# Fitting a nanobody to a Dyella transcriptional regulator

How does a binder grip a surface where charged and nonpolar side chains sit side by side? Covering a nonpolar patch tends to pay, but covering a charge strips away its water, and the binder must offer something in return. That is the problem posed by this target, a transcriptional regulator from Dyella, whose sequence here may be just one domain.

Target: MQRRAEDVVGMLKAVGNQNRLLLLCQMLDGKRSVNDLAETLGVAQSVVSQHLSLLRREGLVQGRREGQSIYYRISDERVHALMAALHEVLCKR

Starting nanobody: QVQLVESGGGLVQPGGSLRLSCAASGFTFRLYSMGWFRQDPGKEREFVAALIILDGSTAYADSVKGRFTISRDNAKNTLYLQMNNPKPEDTAVYYCARVDRYDSSRGTVEGEYWGQGTQVTVSS

Here is the predicted structure of the unmutated complex.
């Protein structure tokens, strides 16, 4: 129980940032490139990469090079479910 | 484990109708974007229709707009494709899939977790 609670707290801390929350939401419909995420959020690609690196270190996303781009996806089904539920309950339609 | 099982295919005459079903299990169905794809022998799989959860929209390939309707029943974990006024060129194996990538600006929809598919044959 304690180890599971520590893992959950770590996940919540990683999600509890505006940019990281928005990035995870954008990946609900599948993988997104760093460039696409940066354009969508209106921030520099370096800022996106910084947050994605933290999310990857926490095991919440994974990146893969496809051609000239790196695509990121949510790698933890629990994170996907959490973000989808938050979107459904707290965000508009 | 994610499983998607298509059914409802068969022989249909042009101008008729057919409804395809996709039973989903192994994940929380209502929380994922879903789509229908189709494949002719010897060709690449092509996008048909998708339901997108992030913005609540539906997307259709131009070749099926106005004739096909995608819908879902989250209580039954089932995705549907209503095929009205099918044409011989709609003959294909139809697959449902979880959406793996969606790019509305480029019209790109990619899927994951493929089943066996269901054959639809529109008589000529």
């Amino acid at each position: 129980m304690q180890r599971r609670a520590e893992d959950v707290v770590g996940m919540l801390k990683a999600v509890g940032n505006q940019n990281r929350l928005l990035l995870l939401c954008q990946m609900l419909d599948g993988k997104r490139s760093v460039n696409d995420l940066a354009e969508t959020l209106g921030v520099a690609q370096s800022v996106v990469s910084q947050h994605l690196s933290l999310l990857r270190r926490e095991g919440l996303v994974q990146g893969r090079r496809e051609g000239q781009s790196i695509y990121y996806r949510i790698s933890d089904e629990r994170v996907h479910a959490l973000m989808a539920a938050l979107h459904e309950v707290l965000c508009k339609r | 484990q994610v499983q998607l099982v298509e059914s409802g295919g068969g022989l249909v005459q042009p101008g008729g109708s057919l409804r395809l079903s996709c039973a989903a299990s192994g994940f929380t169905f209502r929380l994922y974007s879903m789509g229908w794809f189709r494949q002719d022998p010897g060709k690449e799989r092509e996008f048909v229709a998708a339901l997108i959860i992030l913005d609540g929209s539906t997307a259709y390939a131009d070749s099926v707009k106005g004739r096909f309707t995608i819908s879902r029943d989250n209580a039954k974990n089932t995705l549907y494709l209503q095929m009205n006024n099918p044409k011989p060129e709609d003959t294909a194996v139809y697959y449902c899939a979880r959406v793996d990538r969606y790019d509305s600006s480029r019209g790109t929809v990619e899927g994951e977790y493929w089943g066996q598919g269901t054959q639809v044959t529109v008589s000529s």

Every structure and outcome below is computed, and none is measured. Residues are numbered sequentially along each chain, not by an antibody scheme. Each mutant is built on and compared with the baseline, the best design so far.

## 1. I52L

Q: Does I52L, in the binder's CDR2 loop, favour binding or disfavour it?

A: It is predicted to favour it. Ile52 only grazes the target's Asp29, whereas Leu52 packs against it. The side chains are the same size, but leucine branches farther from the backbone, which probably puts its bulk within better reach. This mutant becomes the baseline.

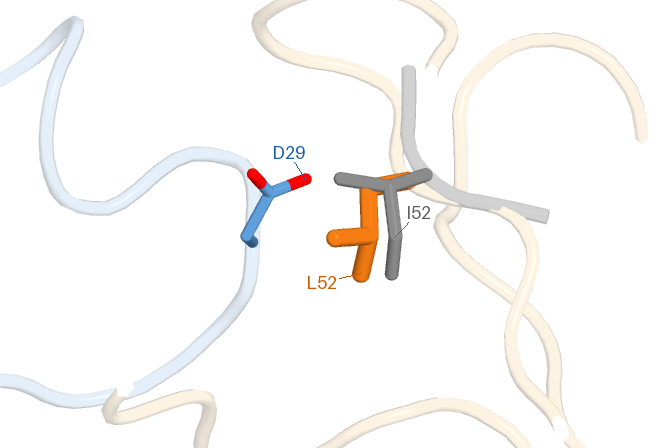
I52L beside the target's Asp29, with the old side chain gray, the new one orange and target residues blue. These views use one predicted model apiece and draw its polar contacts as dashes; a bond that most other predictions lack is treated as absent in the text.

## 2. R30M

Q: Would R30M, in CDR1, likely compromise the binder's hold on the target?

A: Yes, the predicted hold weakens. Arg30 forms a salt bridge with Glu88 on a target helix, while Met30 finds no lasting contact. Methionine is also long and flexible, so the missing charge is the likely cause. Arg30 stays.

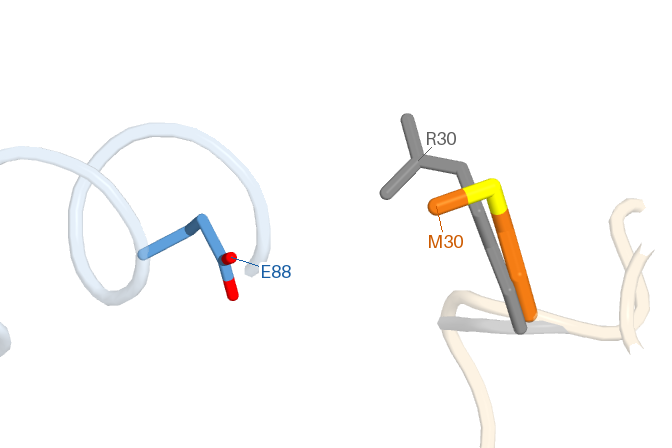
R30M with the target's Glu88.

## 3. Y102N

Q: How does Y102N, in CDR3, alter the interaction with the target?

A: The predicted interaction is greatly diminished. Tyr102 only brushes the target's Asp29 and Arg32, yet with asparagine the binder cannot be placed reliably. Such light contacts do not explain the loss; perhaps the ring supports the loop's shape. The swap is dropped.

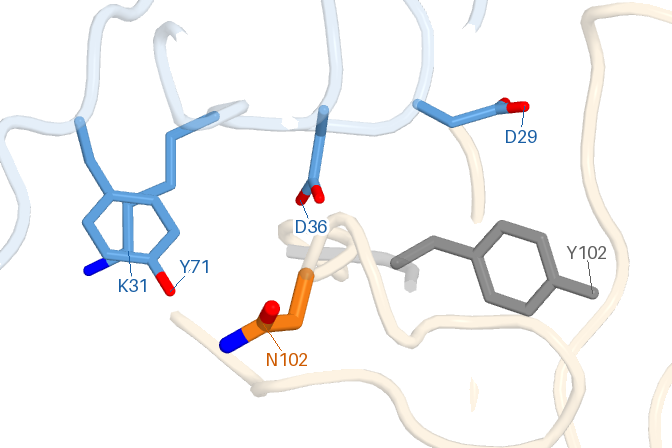
Y102N laid onto the baseline's pose, with the target's Asp29, Lys31, Asp36 and Tyr71.

## 4. R98L and Y102F

Q: Do the CDR3 swaps R98L and Y102F leave the binder binding better or worse than the baseline?

A: Far worse, by prediction. Leucine cannot make the salt bridge from Arg98 to the target's Glu77, and phenylalanine keeps the ring of Tyr102 but lacks its hydroxyl. The mutant's placement is uncertain. The lost charge is a reasonable suspect, but the effects cannot be separated, and neither swap is kept.

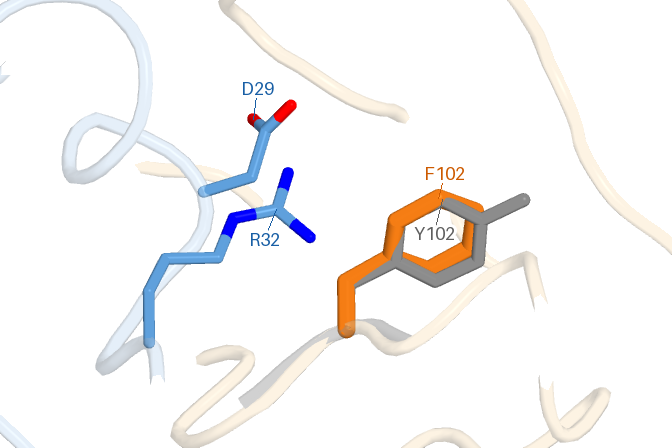
Y102F with the target's Asp29 and Arg32.

## 5. D100H

Q: Is D100H, in CDR3, an improvement or a regression in binding?

A: A large predicted regression. Asp100 packs against the target's Lys31, shares a backbone-to-backbone hydrogen bond with it, and forms salt bridges with Lys31 and Arg73. With histidine, no dependable pose emerges. Its ring lacks the negative charge and may crowd the close approach of the backbones. The baseline stands.

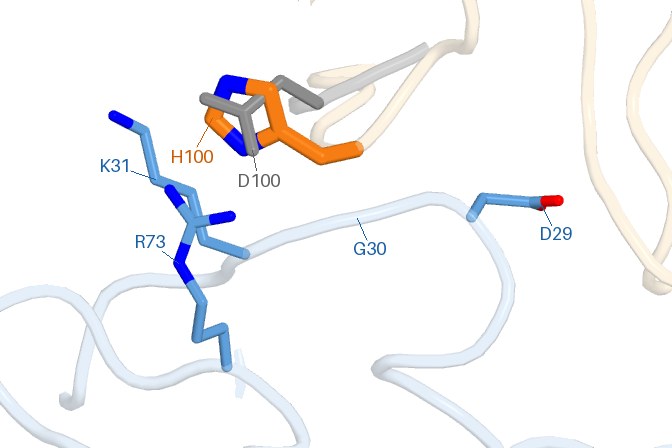
D100H laid onto the baseline's pose, with the target's Asp29, Gly30, Lys31 and Arg73.

## 6. Y32M and D55G

Q: Does pairing Y32M in CDR1 with D55G in CDR2 favour binding or disfavour it?

A: It is predicted to disfavour it strongly. Tyr32 hydrogen-bonds to the target's Glu77 and rests against His80, and methionine has neither the hydroxyl nor the flat ring. Asp55 has no lasting target contact, though glycine could loosen its loop. The pose becomes uncertain and either swap could be responsible, so both are dropped.

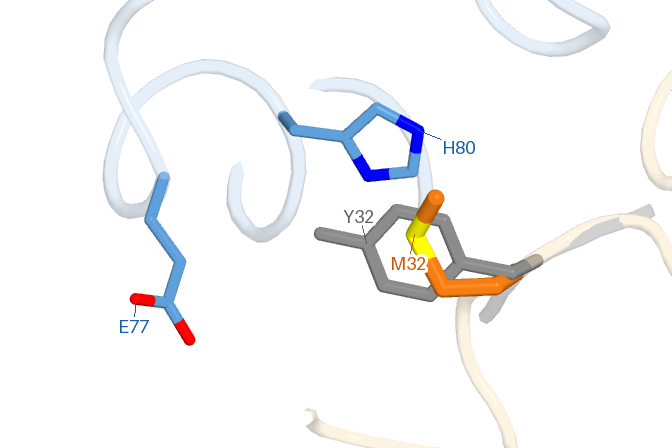
Y32M with the target's Glu77 and His80.

## 7. Y102S

Q: Would Y102S likely compromise the binder's hold?

A: Yes, the hold is expected to weaken, though less than with asparagine. Serine offers a hydroxyl without the ring that skims the target's Asp29 and Arg32, and the binder has no convincing placement. The result again suggests that this CDR3 position needs more than a small polar group. Tyr102 stays.

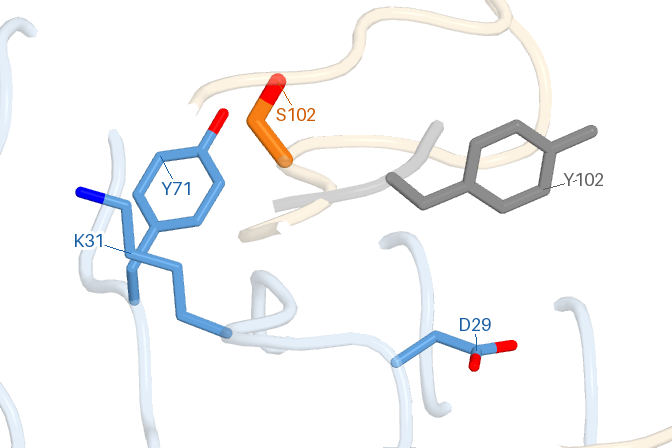
Y102S laid onto the baseline's pose, with the target's Asp29, Lys31 and Tyr71.

## 8. D100Y

Q: How does D100Y alter the interaction?

A: The computed interaction is greatly diminished. Tyrosine removes the charge that pairs with the target's Lys31 and Arg73, and puts a large ring where the backbones meet. As with histidine, the binder cannot be positioned with confidence, and both bulk and lost charge may contribute. The swap is dropped.

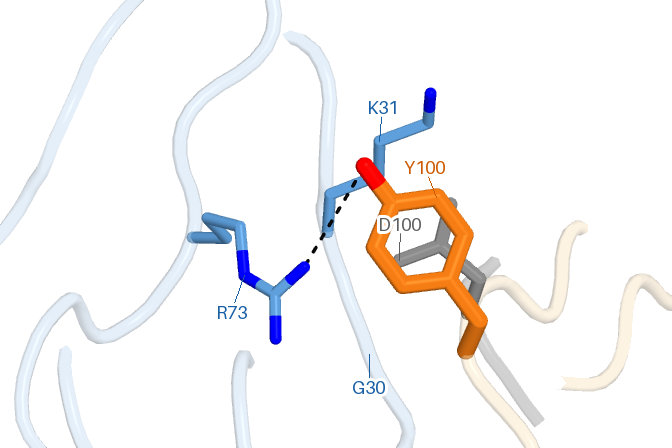
D100Y with the target's Gly30, Lys31 and Arg73.

## 9. L52Y and I53R

Q: Do L52Y and I53R together leave binding better or worse than in the baseline?

A: Worse, by prediction. In CDR2, Leu52 packs against the target's Asp29 and Ile53 makes a backbone hydrogen bond to it. The mutant yields no trustworthy pose. Two larger side chains may disturb this fit, even with a positive charge near the aspartate, but neither can be singled out. The baseline stands.

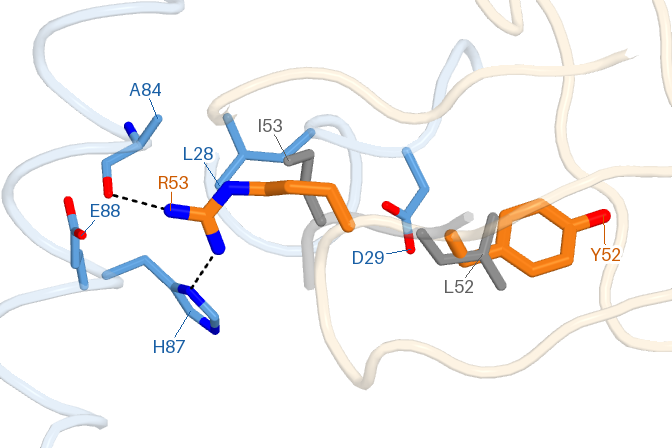
L52Y and I53R with the target's Leu28, Asp29, Ala84, His87 and Glu88.

## 10. L52N

Q: Is L52N an improvement or a regression in binding?

A: A large predicted regression. Asparagine resembles leucine in shape but is polar, and the packing against the target's Asp29 gives way to an uncertain pose. Position 52 therefore seems to need a nonpolar surface, even beside a charged residue. Leu52 stays.

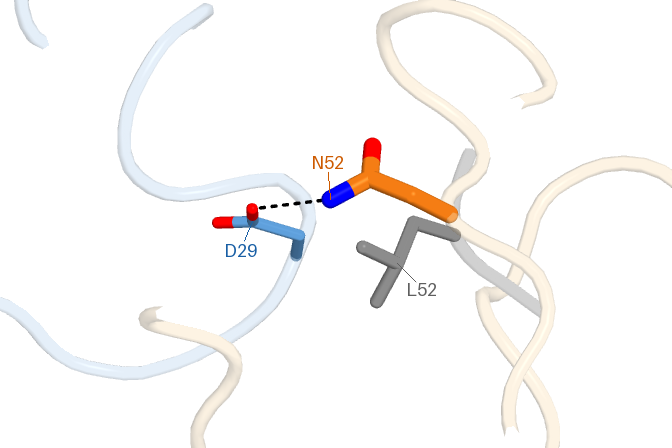
L52N with the target's Asp29.

## 11. R98D

Q: Does R98D favour binding or disfavour it?

A: It is predicted to disfavour it strongly. Arg98 pairs with the target's Glu77, whereas aspartate is shorter and carries the same charge as the glutamate. No reliable pose is found. This swap stands alone, so it is firmer evidence than mutant 4 that the arginine matters, probably through its salt bridge. Arg98 stays.

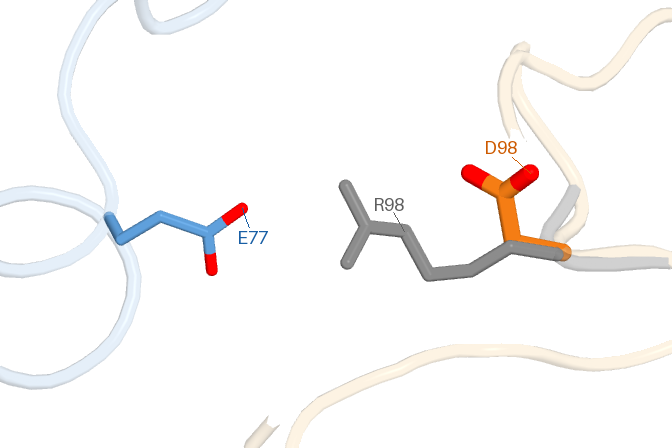
R98D laid onto the baseline's pose, with the target's Glu77.

## 12. D100G

Q: Would D100G likely compromise the binder's hold?

A: Yes, severely, according to the prediction. Glycine could in principle keep the backbone bond to the target's Lys31, but it gives up the salt bridges to Lys31 and Arg73, and the placement becomes unreliable. Crowding cannot be the cause here; lost side-chain contacts or a floppier CDR3 could be. The swap is dropped.

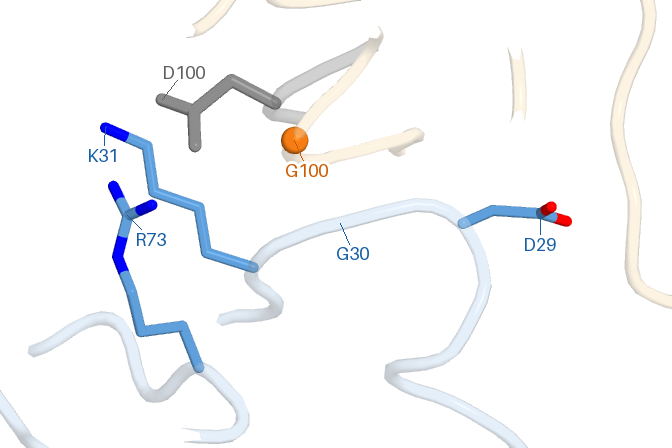
D100G laid onto the baseline's pose, with the target's Asp29, Gly30, Lys31 and Arg73.

## 13. D55A and R101Y

Q: How do D55A in CDR2 and R101Y in CDR3 together alter the interaction?

A: The predicted interaction is enhanced. Asp55 has no lasting contact, but Ala55 makes a backbone hydrogen bond to the target's Asp29. Arg101 packs against the target's Lys31 and Tyr71, while Tyr101 packs against Lys31 alone. Elsewhere, the binder's Ile53 gains a backbone bond to the target's His87, Leu54 loses its bond and packing there, and Asp100 loses its salt bridge to Lys31.

Each swap removes a charge near a like charge on the target, which may ease repulsion, but neither can claim the gain alone. Both enter the baseline.

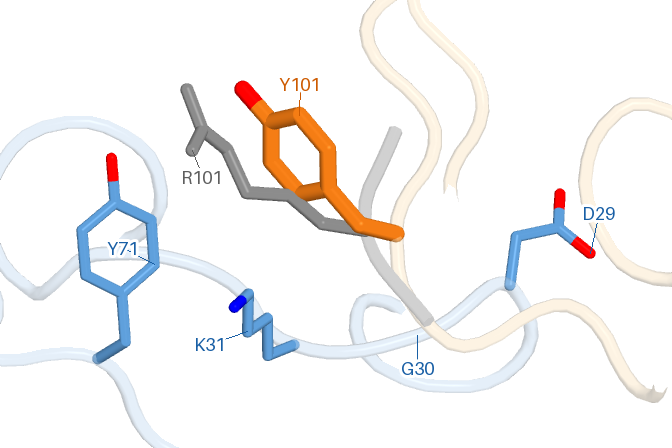
R101Y with the target's Asp29, Gly30, Lys31 and Tyr71.

## 14. L31W

Q: Does L31W, in CDR1, leave binding better or worse than in the baseline?

A: Better, by prediction. Leu31 makes a backbone hydrogen bond to the target's His80 and packs on Ala81 and Ala84. Trp31 keeps all of this and extends over Ala85 and Glu88. The small alanines probably leave a shallow nonpolar stretch of helix that suits a broad ring. The swap is carried forward.

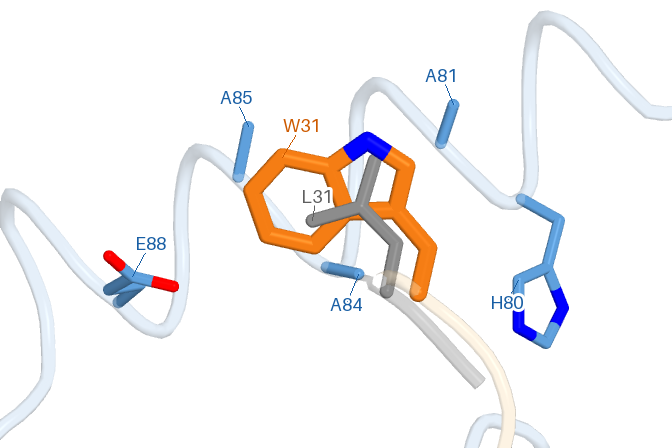
L31W with the target's His80, Ala81, Ala84, Ala85 and Glu88.

## 15. Y32Q and L54I

Q: Is Y32Q in CDR1 combined with L54I in CDR2 an improvement or a regression in binding?

A: A large predicted regression. Tyr32 packs against the target's His80, while Gln32 only grazes His80 and Glu77. Ile54 retains the backbone bond to the target's Asp29 and the packing on Cys25, but trades packing on Gln26 and Asp29 for Leu28 and His87. Either the missing ring or the shifted packing could be costly. Neither swap is kept.

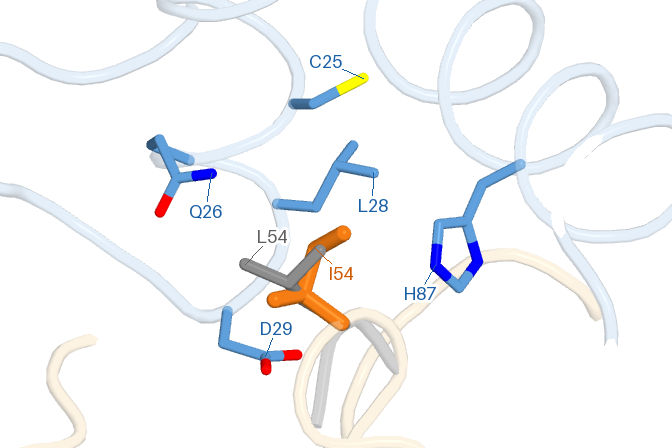
L54I with the target's Cys25, Gln26, Leu28, Asp29 and His87.

## 16. D100S

Q: Does D100S favour binding or disfavour it?

A: It is predicted to favour it. In this baseline, Asp100 has no salt bridges, only the backbone hydrogen bond with the target's Lys31, and Ser100 keeps that bond. The contacts alone do not explain the gain. Serine may shed a charge that no longer pays its way, without the bulk of a ring or the flexibility of glycine. Those alternatives come from an earlier baseline with intact salt bridges, so the comparison is imperfect. The swap is kept.

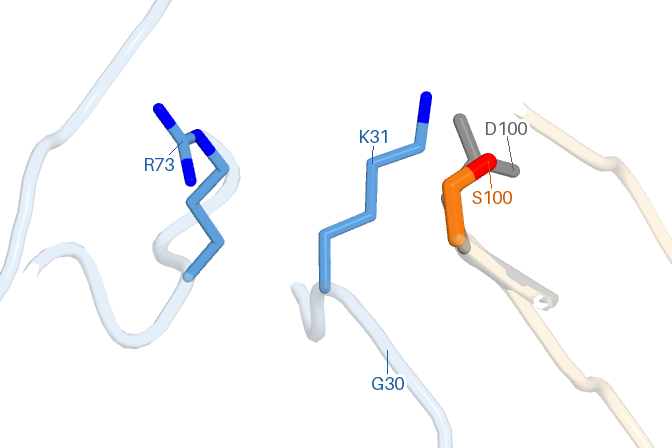
D100S with the target's Gly30, Lys31 and Arg73.

## What this target wants

The best design carries L31W, I52L, D55A, D100S and R101Y. It is predicted to bind far better than the starting nanobody, and its interface is modelled with confidence.

Final nanobody: QVQLVESGGGLVQPGGSLRLSCAASGFTFRWYSMGWFRQDPGKEREFVAALLILAGSTAYADSVKGRFTISRDNAKNTLYLQMNNPKPEDTAVYYCARVSYYDSSRGTVEGEYWGQGTQVTVSS

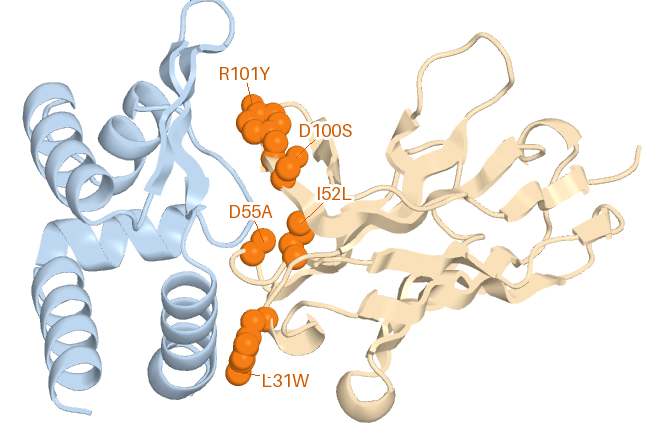
The final complex, with the target pale blue, the binder pale orange and side chains that differ from the start as orange spheres.

Along the target's helix, the predictions favour arginines at binder positions 30 and 98, pairing with Glu88 and Glu77. Between those charges, they favour a broad ring, Trp31, over the alanine patch. The binder's Tyr32 meets Glu77 and His80, and both mutants that replace it fare much worse, although each carries a second swap.

At the target's Asp29 loop, the predictions favour nonpolar side chains on a hydrogen-bonding backbone. The binder's Leu52 packs on Asp29, Ile53, Leu54 and Ala55 bond to it through the backbone, and Ser33 adds a hydrogen bond. Tyr102 also packs there in the final design. The target's Lys31 is held by the backbone of the binder's Ser100, the ring of Tyr101 and a salt bridge from Glu110.

The predictions disfavour losing the positive charge at binder position 30 or 98, asparagine at 52, and small polar residues at 102. At 100 they disfavour rings and glycine in the setting tested, and favour serine once the aspartate has lost its salt bridges.